# Substitutions in a nanobody against a bacterial cold shock domain-containing protein

Target sequence: MARGTIKWFNGDKGYGFIQAENGGRDIFVHRTAVEGLGFNEVLREGELVEYTLRQTPKGPQAVDVERLQDQLL

Starting nanobody sequence: QVQLVESGGGLVQAGGSLRLSCAASGFTFPIVRVAWYRQAPGKEREWVAAIYIRRNEARYADSVKGRFTISRDNAKNTVYLQMNSLKPEDTAVYYCNVRTRLAPLVFARYWGQGTQVTVSA

Co-folded model of the target and the binder:
Amino acid sequence: MARGTIKWFNGDKGYGFIQAENGGRDIFVHRTAVEGLGFNEVLREGELVEYTLRQTPKGPQAVDVERLQDQLL
Amino acid sequence: QVQLVESGGGLVQAGGSLRLSCAASGFTFPIVRVAWYRQAPGKEREWVAAIYIRRNEARYADSVKGRFTISRDNAKNTVYLQMNSLKPEDTAVYYCNVRTRLAPLVFARYWGQGTQVTVSA
């Protein structure tokens, strides 16, 4: 698992980008990869997440995304 | 040895039901969350449901809410996913995923092998 912060998330389109803790390219995240995210919820700028990095032809993508607040439940 | 074994998959007609099981064994650290994920051919793995143990709270992806129910049998260390009103788009390999807590802010995650669910029209 890697850690990063939400750079931005577009609620209408259902995707955004993660700024990795260790630097590098921004990482694409789709809402369906985020555990526990409700339909009307958005990931907020600066929110800490953990994720698995997957390399795709379109670039790095986050899968299995967990919000830090939900890891503490 | 830590083991997660999913079972209960199979072929079912649209509108039918299946119950998946995730049996956990060999864990020495407390399990704090059990989740179901699924992956259809050619698609990214997606979250389906989770049960958060401490608060006894279940959460569901919007695509399955109202049709799927996650539950736990503490005595058997087993989590179930009851899947009702199944649709062809529910066709996927379903994976159990367990989070354990090693220390206050340190977690480990474990994946099962997966169980195939096929929903025919």
């Amino acid at each position: 698992m890697a850690r990063g912060t939400i750079k931005w998330f577009n609620g209408d389109k259902g995707y955004g980008f993660i700024q990795a803790e260790n630097g590098g390219r921004d990482i694409f995240v789709h809402r369906t990869a985020v555990e526990g995210l409700g339909f009307n919820e958005v990931l907020r700028e600066g929110e800490l997440v953990e994720y698995t990095l997957r390399q795709t032809p379109k670039g790095p993508q986050a899968v299995d995304v967990e919000r830090l607040q939900d890891q503490l439940l | 040895q830590v083991q997660l074994v999913e079972s209960g998959g199979g072929l079912v007609q649209a509108g039918g039901s299946l119950r998946l099981s995730c049996a956990a064994s060999g864990f020495t650290f407390p399990i704090v969350r059990v989740a179901w994920y699924r992956q259809a051919p050619g698609k990214e793995r997606e979250w389906v449901a989770a049960i958060y143990i401490r608060r006894n709270e279940a959460r569901y992806a919007d695509s399955v809410k109202g049709r799927f129910t996650i539950s736990r049998d503490n005595a058997k260390n087993t989590v179930y996913l009851q899947m009702n009103s199944l649709k062809p788009e529910d066709t996927a390999v379903y994976y159990c995923n367990v989070r354990t807590r090693l220390a206050p802010l340190v977690f480990a995650r474990y994946w099962g092998q997966g169980t195939q669910v096929t929903v025919s029209a």

The site on this bacterial cold shock domain-containing protein combines acidic residues (Glu35, Glu50, Asp64, Glu66) with a leucine-rich, mostly helical tail running from Leu68 to Leu73. At the start, binder Arg33, Arg99 and Arg109 all form salt bridges with target Glu66, while the framework and CDR2 cover target Glu35 and Gly36. CDR2 and CDR3 also reach the tail.

All structures and binding effects here are inferred by computation, not observed in experiments. Numbering is sequential along each chain and follows no antibody scheme. Each variant is made from, and compared with, the parent sequence, meaning the best design so far.

## p.Arg55Val

Should p.Arg55Val go into the affinity-maturation round?

Prediction: Yes; it seems to boost binding. In CDR2, Arg55 rests against target Leu73, whereas valine meets target Gln71, which binder Arg99 and Phe107 stop touching. This exchange does not clearly explain the gain. Val55 enters the parent sequence.

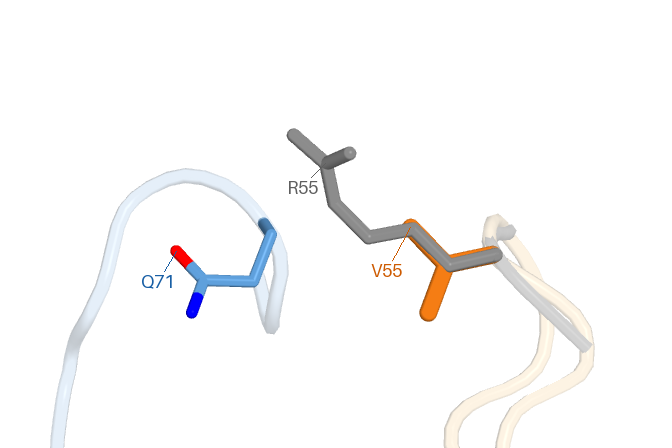
p.Arg55Val beside target Gln71, with the old binder laid onto the new pose, the old side chain gray, the new one orange and the target blue. Dashes in these pictures mark polar contacts in a single prediction; the text follows the consensus of the predictions, so the two can differ.

## p.Tyr52Gly

Is the p.Tyr52Gly variant a gain or a loss for binding?

Prediction: Seemingly a large loss. Tyr52 in CDR2 hydrogen-bonds to target Glu35 and lies against target Leu72. With glycine, the nanobody cannot be placed reliably. Removing the ring and loosening the backbone may both contribute.

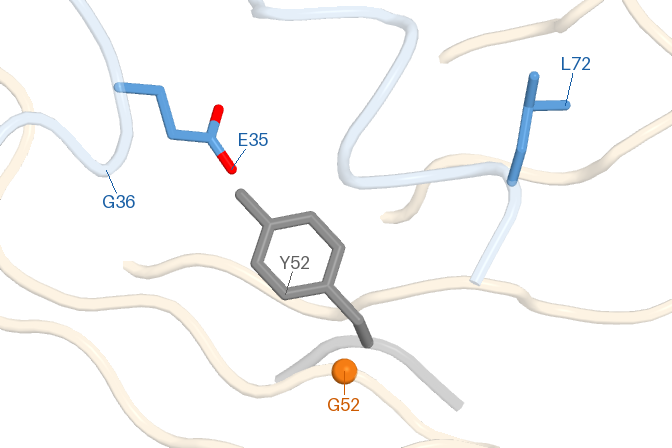
p.Tyr52Gly with target Glu35, Gly36 and Leu72.

## p.Tyr52Met

What outcome would you anticipate from p.Tyr52Met?

Prediction: A steep decline in binding. Methionine trades tyrosine's contacts for packing against target Asp70, and the binder shifts, bringing its Glu57 near that same negative charge. A flexible chain without a hydroxyl seems a poor stand-in for tyrosine.

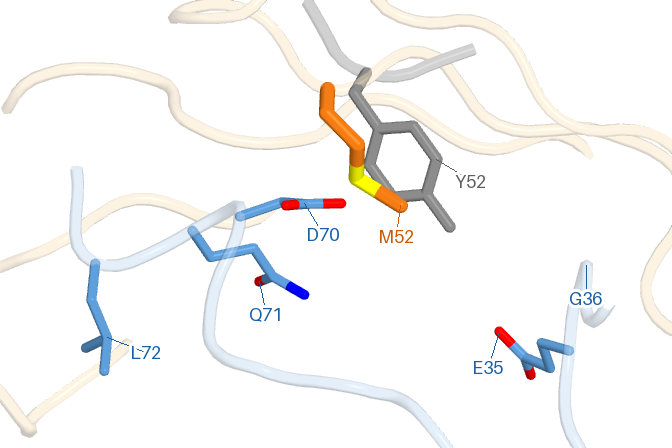
p.Tyr52Met with target Glu35, Asp70 and Leu72.

## p.Arg109Lys

Does p.Arg109Lys enhance affinity over the parent sequence?

Prediction: No, affinity is greatly diminished. Arg109 in CDR3 touches target Met1 and pairs with both Glu50 and Glu66. Lysine retains target Met1 and Glu66 but loses Glu50. Arginine's broad guanidinium group probably spans neighboring carboxylates better than lysine's single amine.

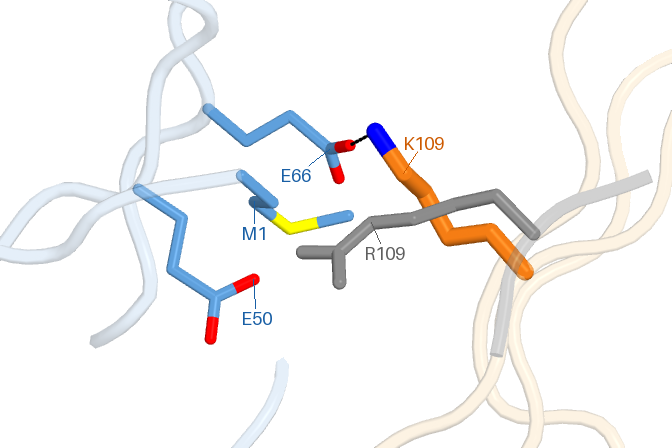
p.Arg109Lys with target Met1, Glu50 and Glu66.

## p.Val55Arg and p.Asn97Ser

Should p.Val55Arg and p.Asn97Ser go into affinity maturation together?

Prediction: Yes; the pair seems to strengthen binding. Restoring Arg55 moves that position's contact from target Gln71 to Leu72. In CDR3, Asn97 only grazes target Glu66, and serine has no lasting partner. The binder repositions: its Arg99 gains a salt bridge to target Glu50 while nearing the positive Arg3, and its Tyr52 loses the hydrogen bond to target Glu35.

Both substitutions are carried forward. The parent sequence now differs from the start only at Ser97, suggesting that the smaller residue helps indirectly.

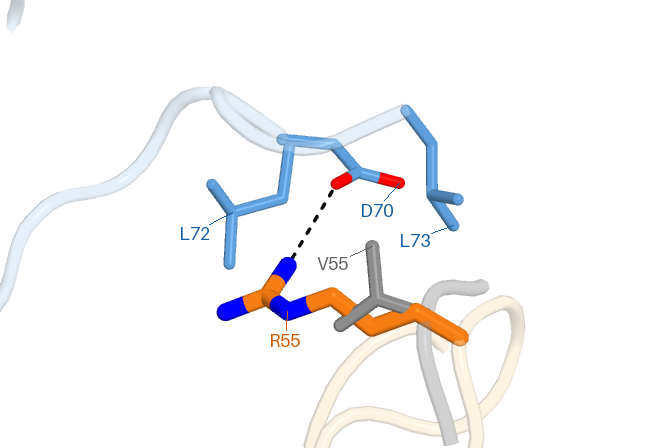
p.Val55Arg with target Asp70, Leu72 and Leu73, the old binder laid onto the new pose.

## p.Arg54Ala and p.Arg55Trp

In your view, is p.Arg54Ala with p.Arg55Trp a gain or a loss for binding?

Prediction: Seemingly a loss. In CDR2, alanine gives up binder Arg54's contact with target Leu73, while Trp55 spreads along the tail from Asp70 to Leu73. Removing two positive charges near an acidic target may outweigh the wider packing, but neither substitution can be blamed alone.

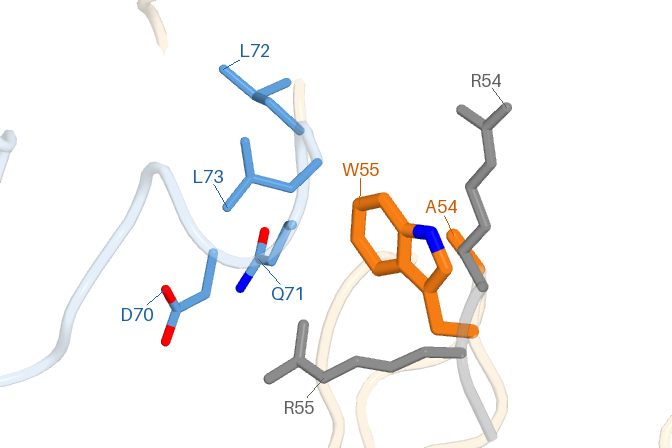
p.Arg54Ala and p.Arg55Trp with target Asp70, Gln71, Leu72 and Leu73.

## p.Arg59Leu

If you tried p.Arg59Leu, what would you expect for binding?

Prediction: A large decline. Arg59 in CDR2 packs against target Gly36, hydrogen-bonds to its backbone and forms a salt bridge with target Glu41. Leucine preserves only the packing, and the shifted pose puts binder Glu57 near target Glu41. This loop appears to suit a positively charged hydrogen-bond donor.

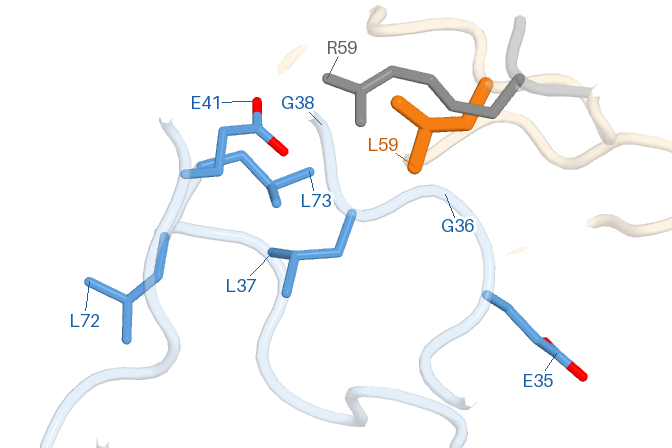
p.Arg59Leu with target Glu35, Gly36, Leu37, Gly38 and Glu41.

## p.Arg54Trp

Does the p.Arg54Trp variant show higher affinity than the parent sequence?

Prediction: No, affinity is comparable. Binder position 54 switches from target Leu73 to Leu72, which binder Arg55 releases. Binder Val32, Arg33 and Tyr52 gain contact with target Gln71. The changes apparently balance, and tryptophan is not kept.

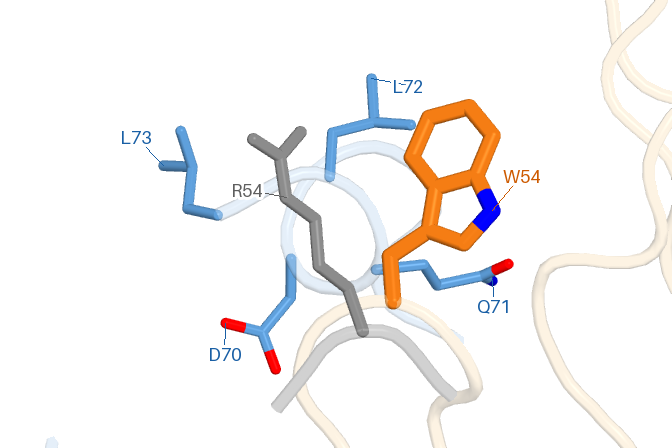
p.Arg54Trp with target Gln71, Leu72 and Leu73.

## p.Arg33Lys

Does p.Arg33Lys belong in the affinity-maturation round?

Prediction: No; it seems to undermine binding severely. Lysine keeps this CDR1 position's salt bridges to target Glu35 and Glu66 but loses the packing against Glu66. The binder moves, and its Arg55 and Arg99 leave target Leu72 and Leu68, respectively. Arginine's shape seems to matter alongside its charge.

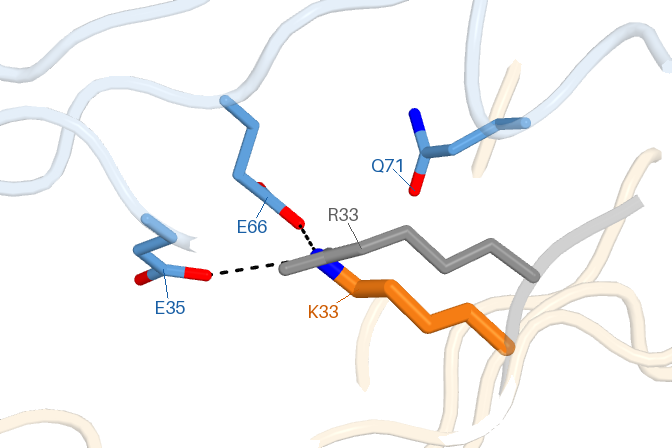
p.Arg33Lys with target Glu35, Glu66 and Gln71.

## p.Tyr52Leu

Would you call p.Tyr52Leu a gain or a loss for binding?

Prediction: Seemingly a heavy loss. In this parent sequence, Tyr52 only brushes target Glu35, and leucine scarcely reaches target Leu73, so the contacts do not explain the drop. Since glycine and methionine also fare badly, tyrosine may help maintain the shape of CDR2.

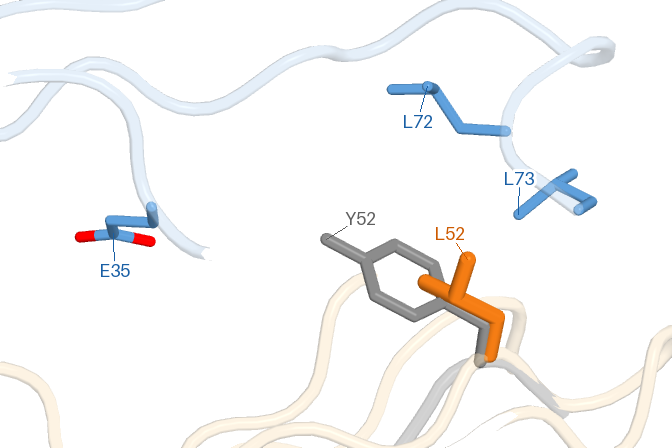
p.Tyr52Leu with target Glu35, Leu72 and Leu73.

## p.Arg99Lys

What would you anticipate for binding with p.Arg99Lys?

Prediction: A sharp decline. Lysine preserves this CDR3 position's salt bridges to target Glu50 and Glu66 and avoids target Arg3, but no longer lies against target Leu68. The pose shifts, rearranging contacts along the tail. Arginine's longer reach may let it pair with the acids and pack at once.

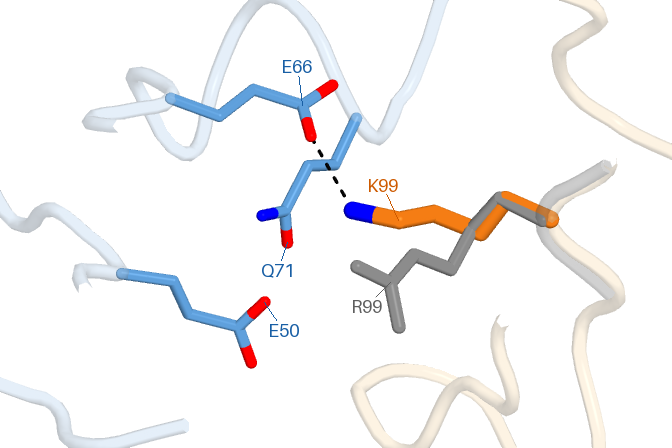
p.Arg99Lys with target Glu50, Glu66 and Gln71, the old binder laid onto the new pose.

## p.Arg33Ile

Is affinity enhanced over the parent sequence by p.Arg33Ile?

Prediction: No, it is much diminished. No dependable binding pose emerges. Short, branched and uncharged, isoleucine cannot reproduce arginine's salt bridges to target Glu35 and Glu66, which probably accounts for part of the loss.

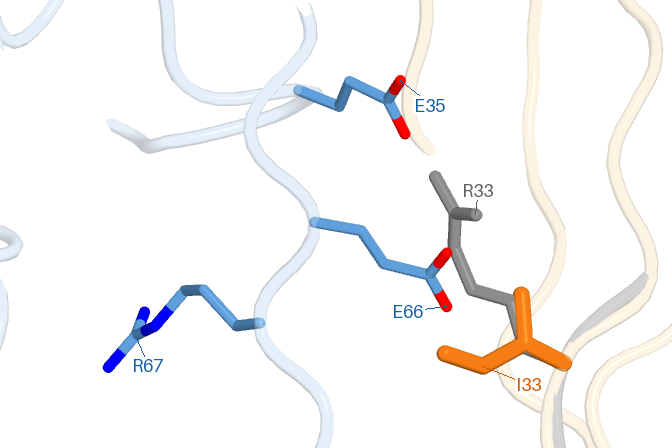
p.Arg33Ile laid onto the earlier design's pose, with target Glu35, Glu66 and Arg67.

## p.Arg59Lys and p.Leu105Tyr

Should affinity maturation include p.Arg59Lys with p.Leu105Tyr?

Prediction: No; together they seem to weaken binding greatly. Lys59 keeps the packing and backbone hydrogen bond at target Gly36 but loses the salt bridge to Glu41. In CDR3, position 105 moves from target Gln69 to Leu72, and binder Phe107 loses its backbone hydrogen bond to target Arg3. Either substitution, or both, could be responsible.

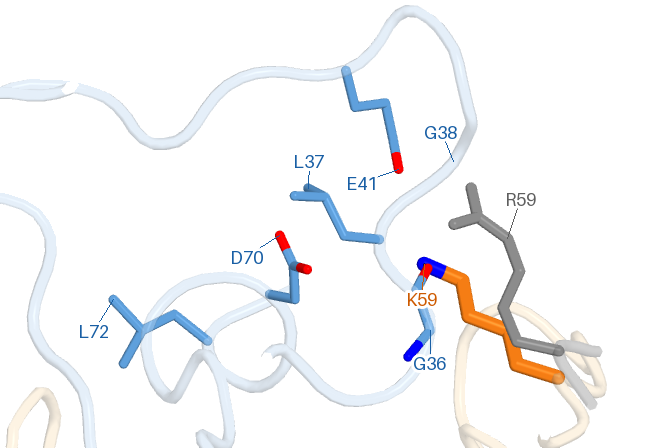
p.Arg59Lys with target Gly36, Leu37, Gly38 and Glu41.

## p.Arg59Trp

Is p.Arg59Trp, in your view, a gain or a loss for binding?

Prediction: Seemingly a major loss. The variant has no trustworthy placement on the target. Like leucine, tryptophan cannot form a salt bridge with target Glu41, and its rigid bulk may fit poorly beside target Gly36.

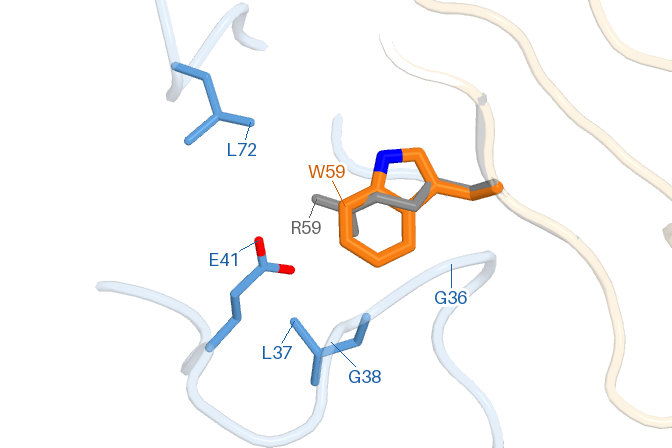
p.Arg59Trp laid onto the earlier design's pose, with target Gly36, Leu37 and Glu41.

## p.Arg99Asp

If you tried p.Arg99Asp, how would you expect binding to respond?

Prediction: With a large decline. The binding pose becomes uncertain. Aspartate puts a negative charge where arginine pairs with target Glu50 and Glu66, likely turning attraction into repulsion, and it offers little reach toward target Leu68.

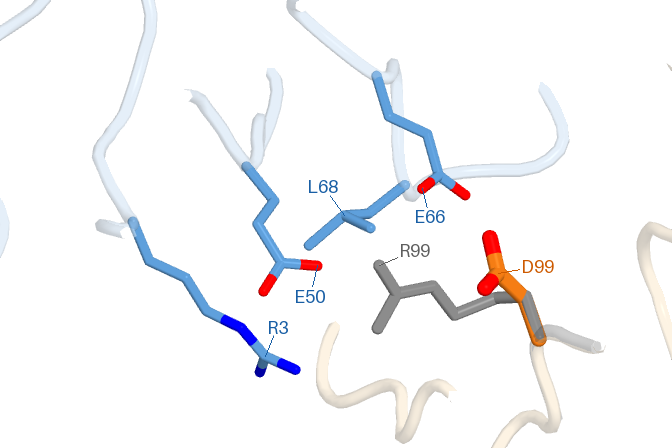
p.Arg99Asp laid onto the earlier design's pose, with target Arg3, Glu50, Glu66 and Leu68.

## p.Phe107Met

Does the p.Phe107Met variant bind more tightly than the parent sequence?

Prediction: No, far more weakly. Phe107 in CDR3 sits against target Leu68 while its backbone hydrogen-bonds to target Arg3. Methionine instead meets target Gln71 and Leu72 in a shifted pose, with binder Leu105 taking over the hydrogen bond. Binder Arg99 also loses target Leu68, suggesting that the ring helps seat CDR3 there.

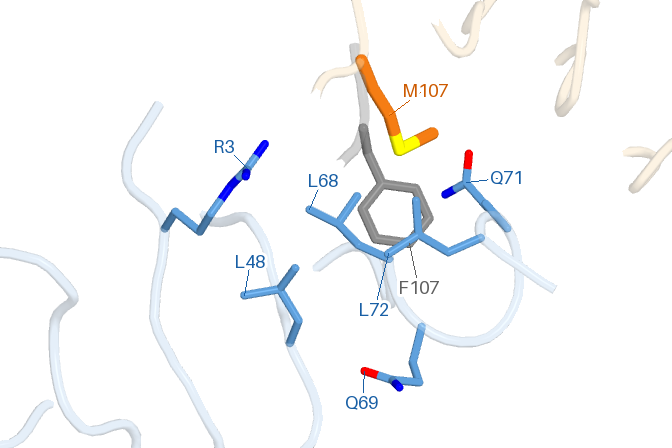
p.Phe107Met with target Arg3, Leu48, Leu68, Gln71 and Leu72.

## p.Arg54Ile

Should p.Arg54Ile go into the affinity-maturation round?

Prediction: Yes; it seems to boost binding. Binder position 54 moves from target Leu73 to Leu72, and binder Val32, Arg33 and Tyr52 close around target Gln71. Binder Arg55 and Arg59 stop packing against target Leu72 and Gly36, respectively. Tryptophan gains the same contacts without benefit, so these alone do not explain the result; compact isoleucine may simply fit the leucine better. Ile54 is carried forward.

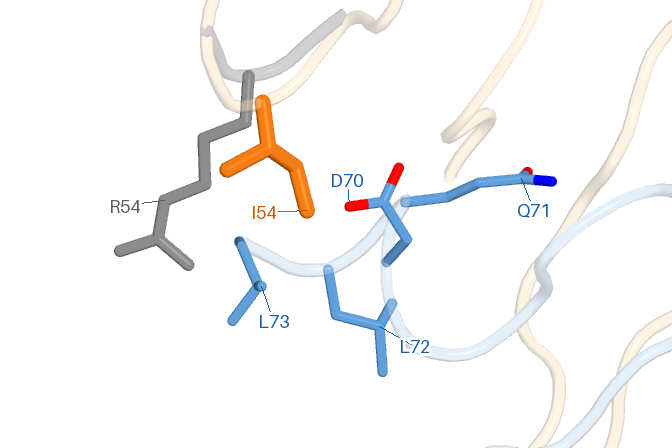
p.Arg54Ile with target Asp70, Gln71, Leu72 and Leu73.

## Which design comes out best?

The best design carries p.Arg54Ile and p.Asn97Ser, with position 55 back to arginine, and is predicted to bind far better than the starting nanobody.

Its sequence: QVQLVESGGGLVQAGGSLRLSCAASGFTFPIVRVAWYRQAPGKEREWVAAIYIIRNEARYADSVKGRFTISRDNAKNTVYLQMNSLKPEDTAVYYCSVRTRLAPLVFARYWGQGTQVTVSA

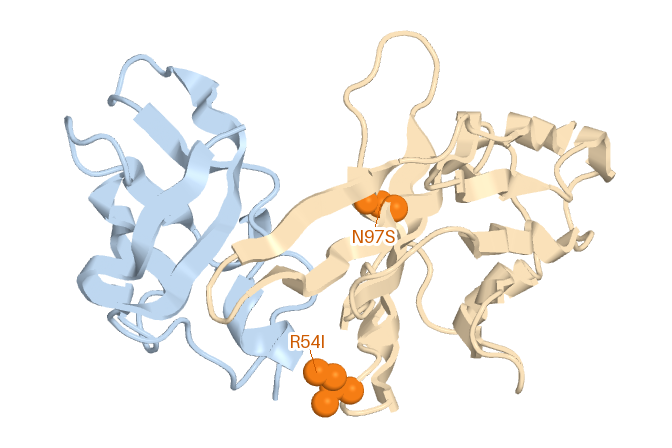
The whole final complex, with the target pale blue, the binder pale orange, and binder Ile54 and Ser97 as orange spheres.

## What does this target want from a binder?

The predictions favor arginines facing the target's acids. In the confidently modelled final interface, binder Arg33 pairs with target Glu35 and Glu66, Arg99 with Glu50 and Glu66, Arg109 with Glu66, and Arg59 with Glu41. The binder's framework adds Tyr37 and Trp47 at target Glu35, and Glu44 opposite target Arg54, though no variant tests these.

Along the target's tail, the predictions favor particular shapes in the binder: aromatic Tyr52 against target Gln71, branched Ile54 against target Leu72, and aromatic Phe107 among target Leu48, Leu68 and Leu72. Binder position 55 accepts valine or arginine, the latter pairing with target Asp70, and a small serine at 97 appears useful without a direct contact.

They disfavor lysine at binder positions 33, 99 and 109 despite its matching charge, hydrophobic residues at 33 or 59, an acid at 99, and nonaromatic replacements for Tyr52 or Phe107.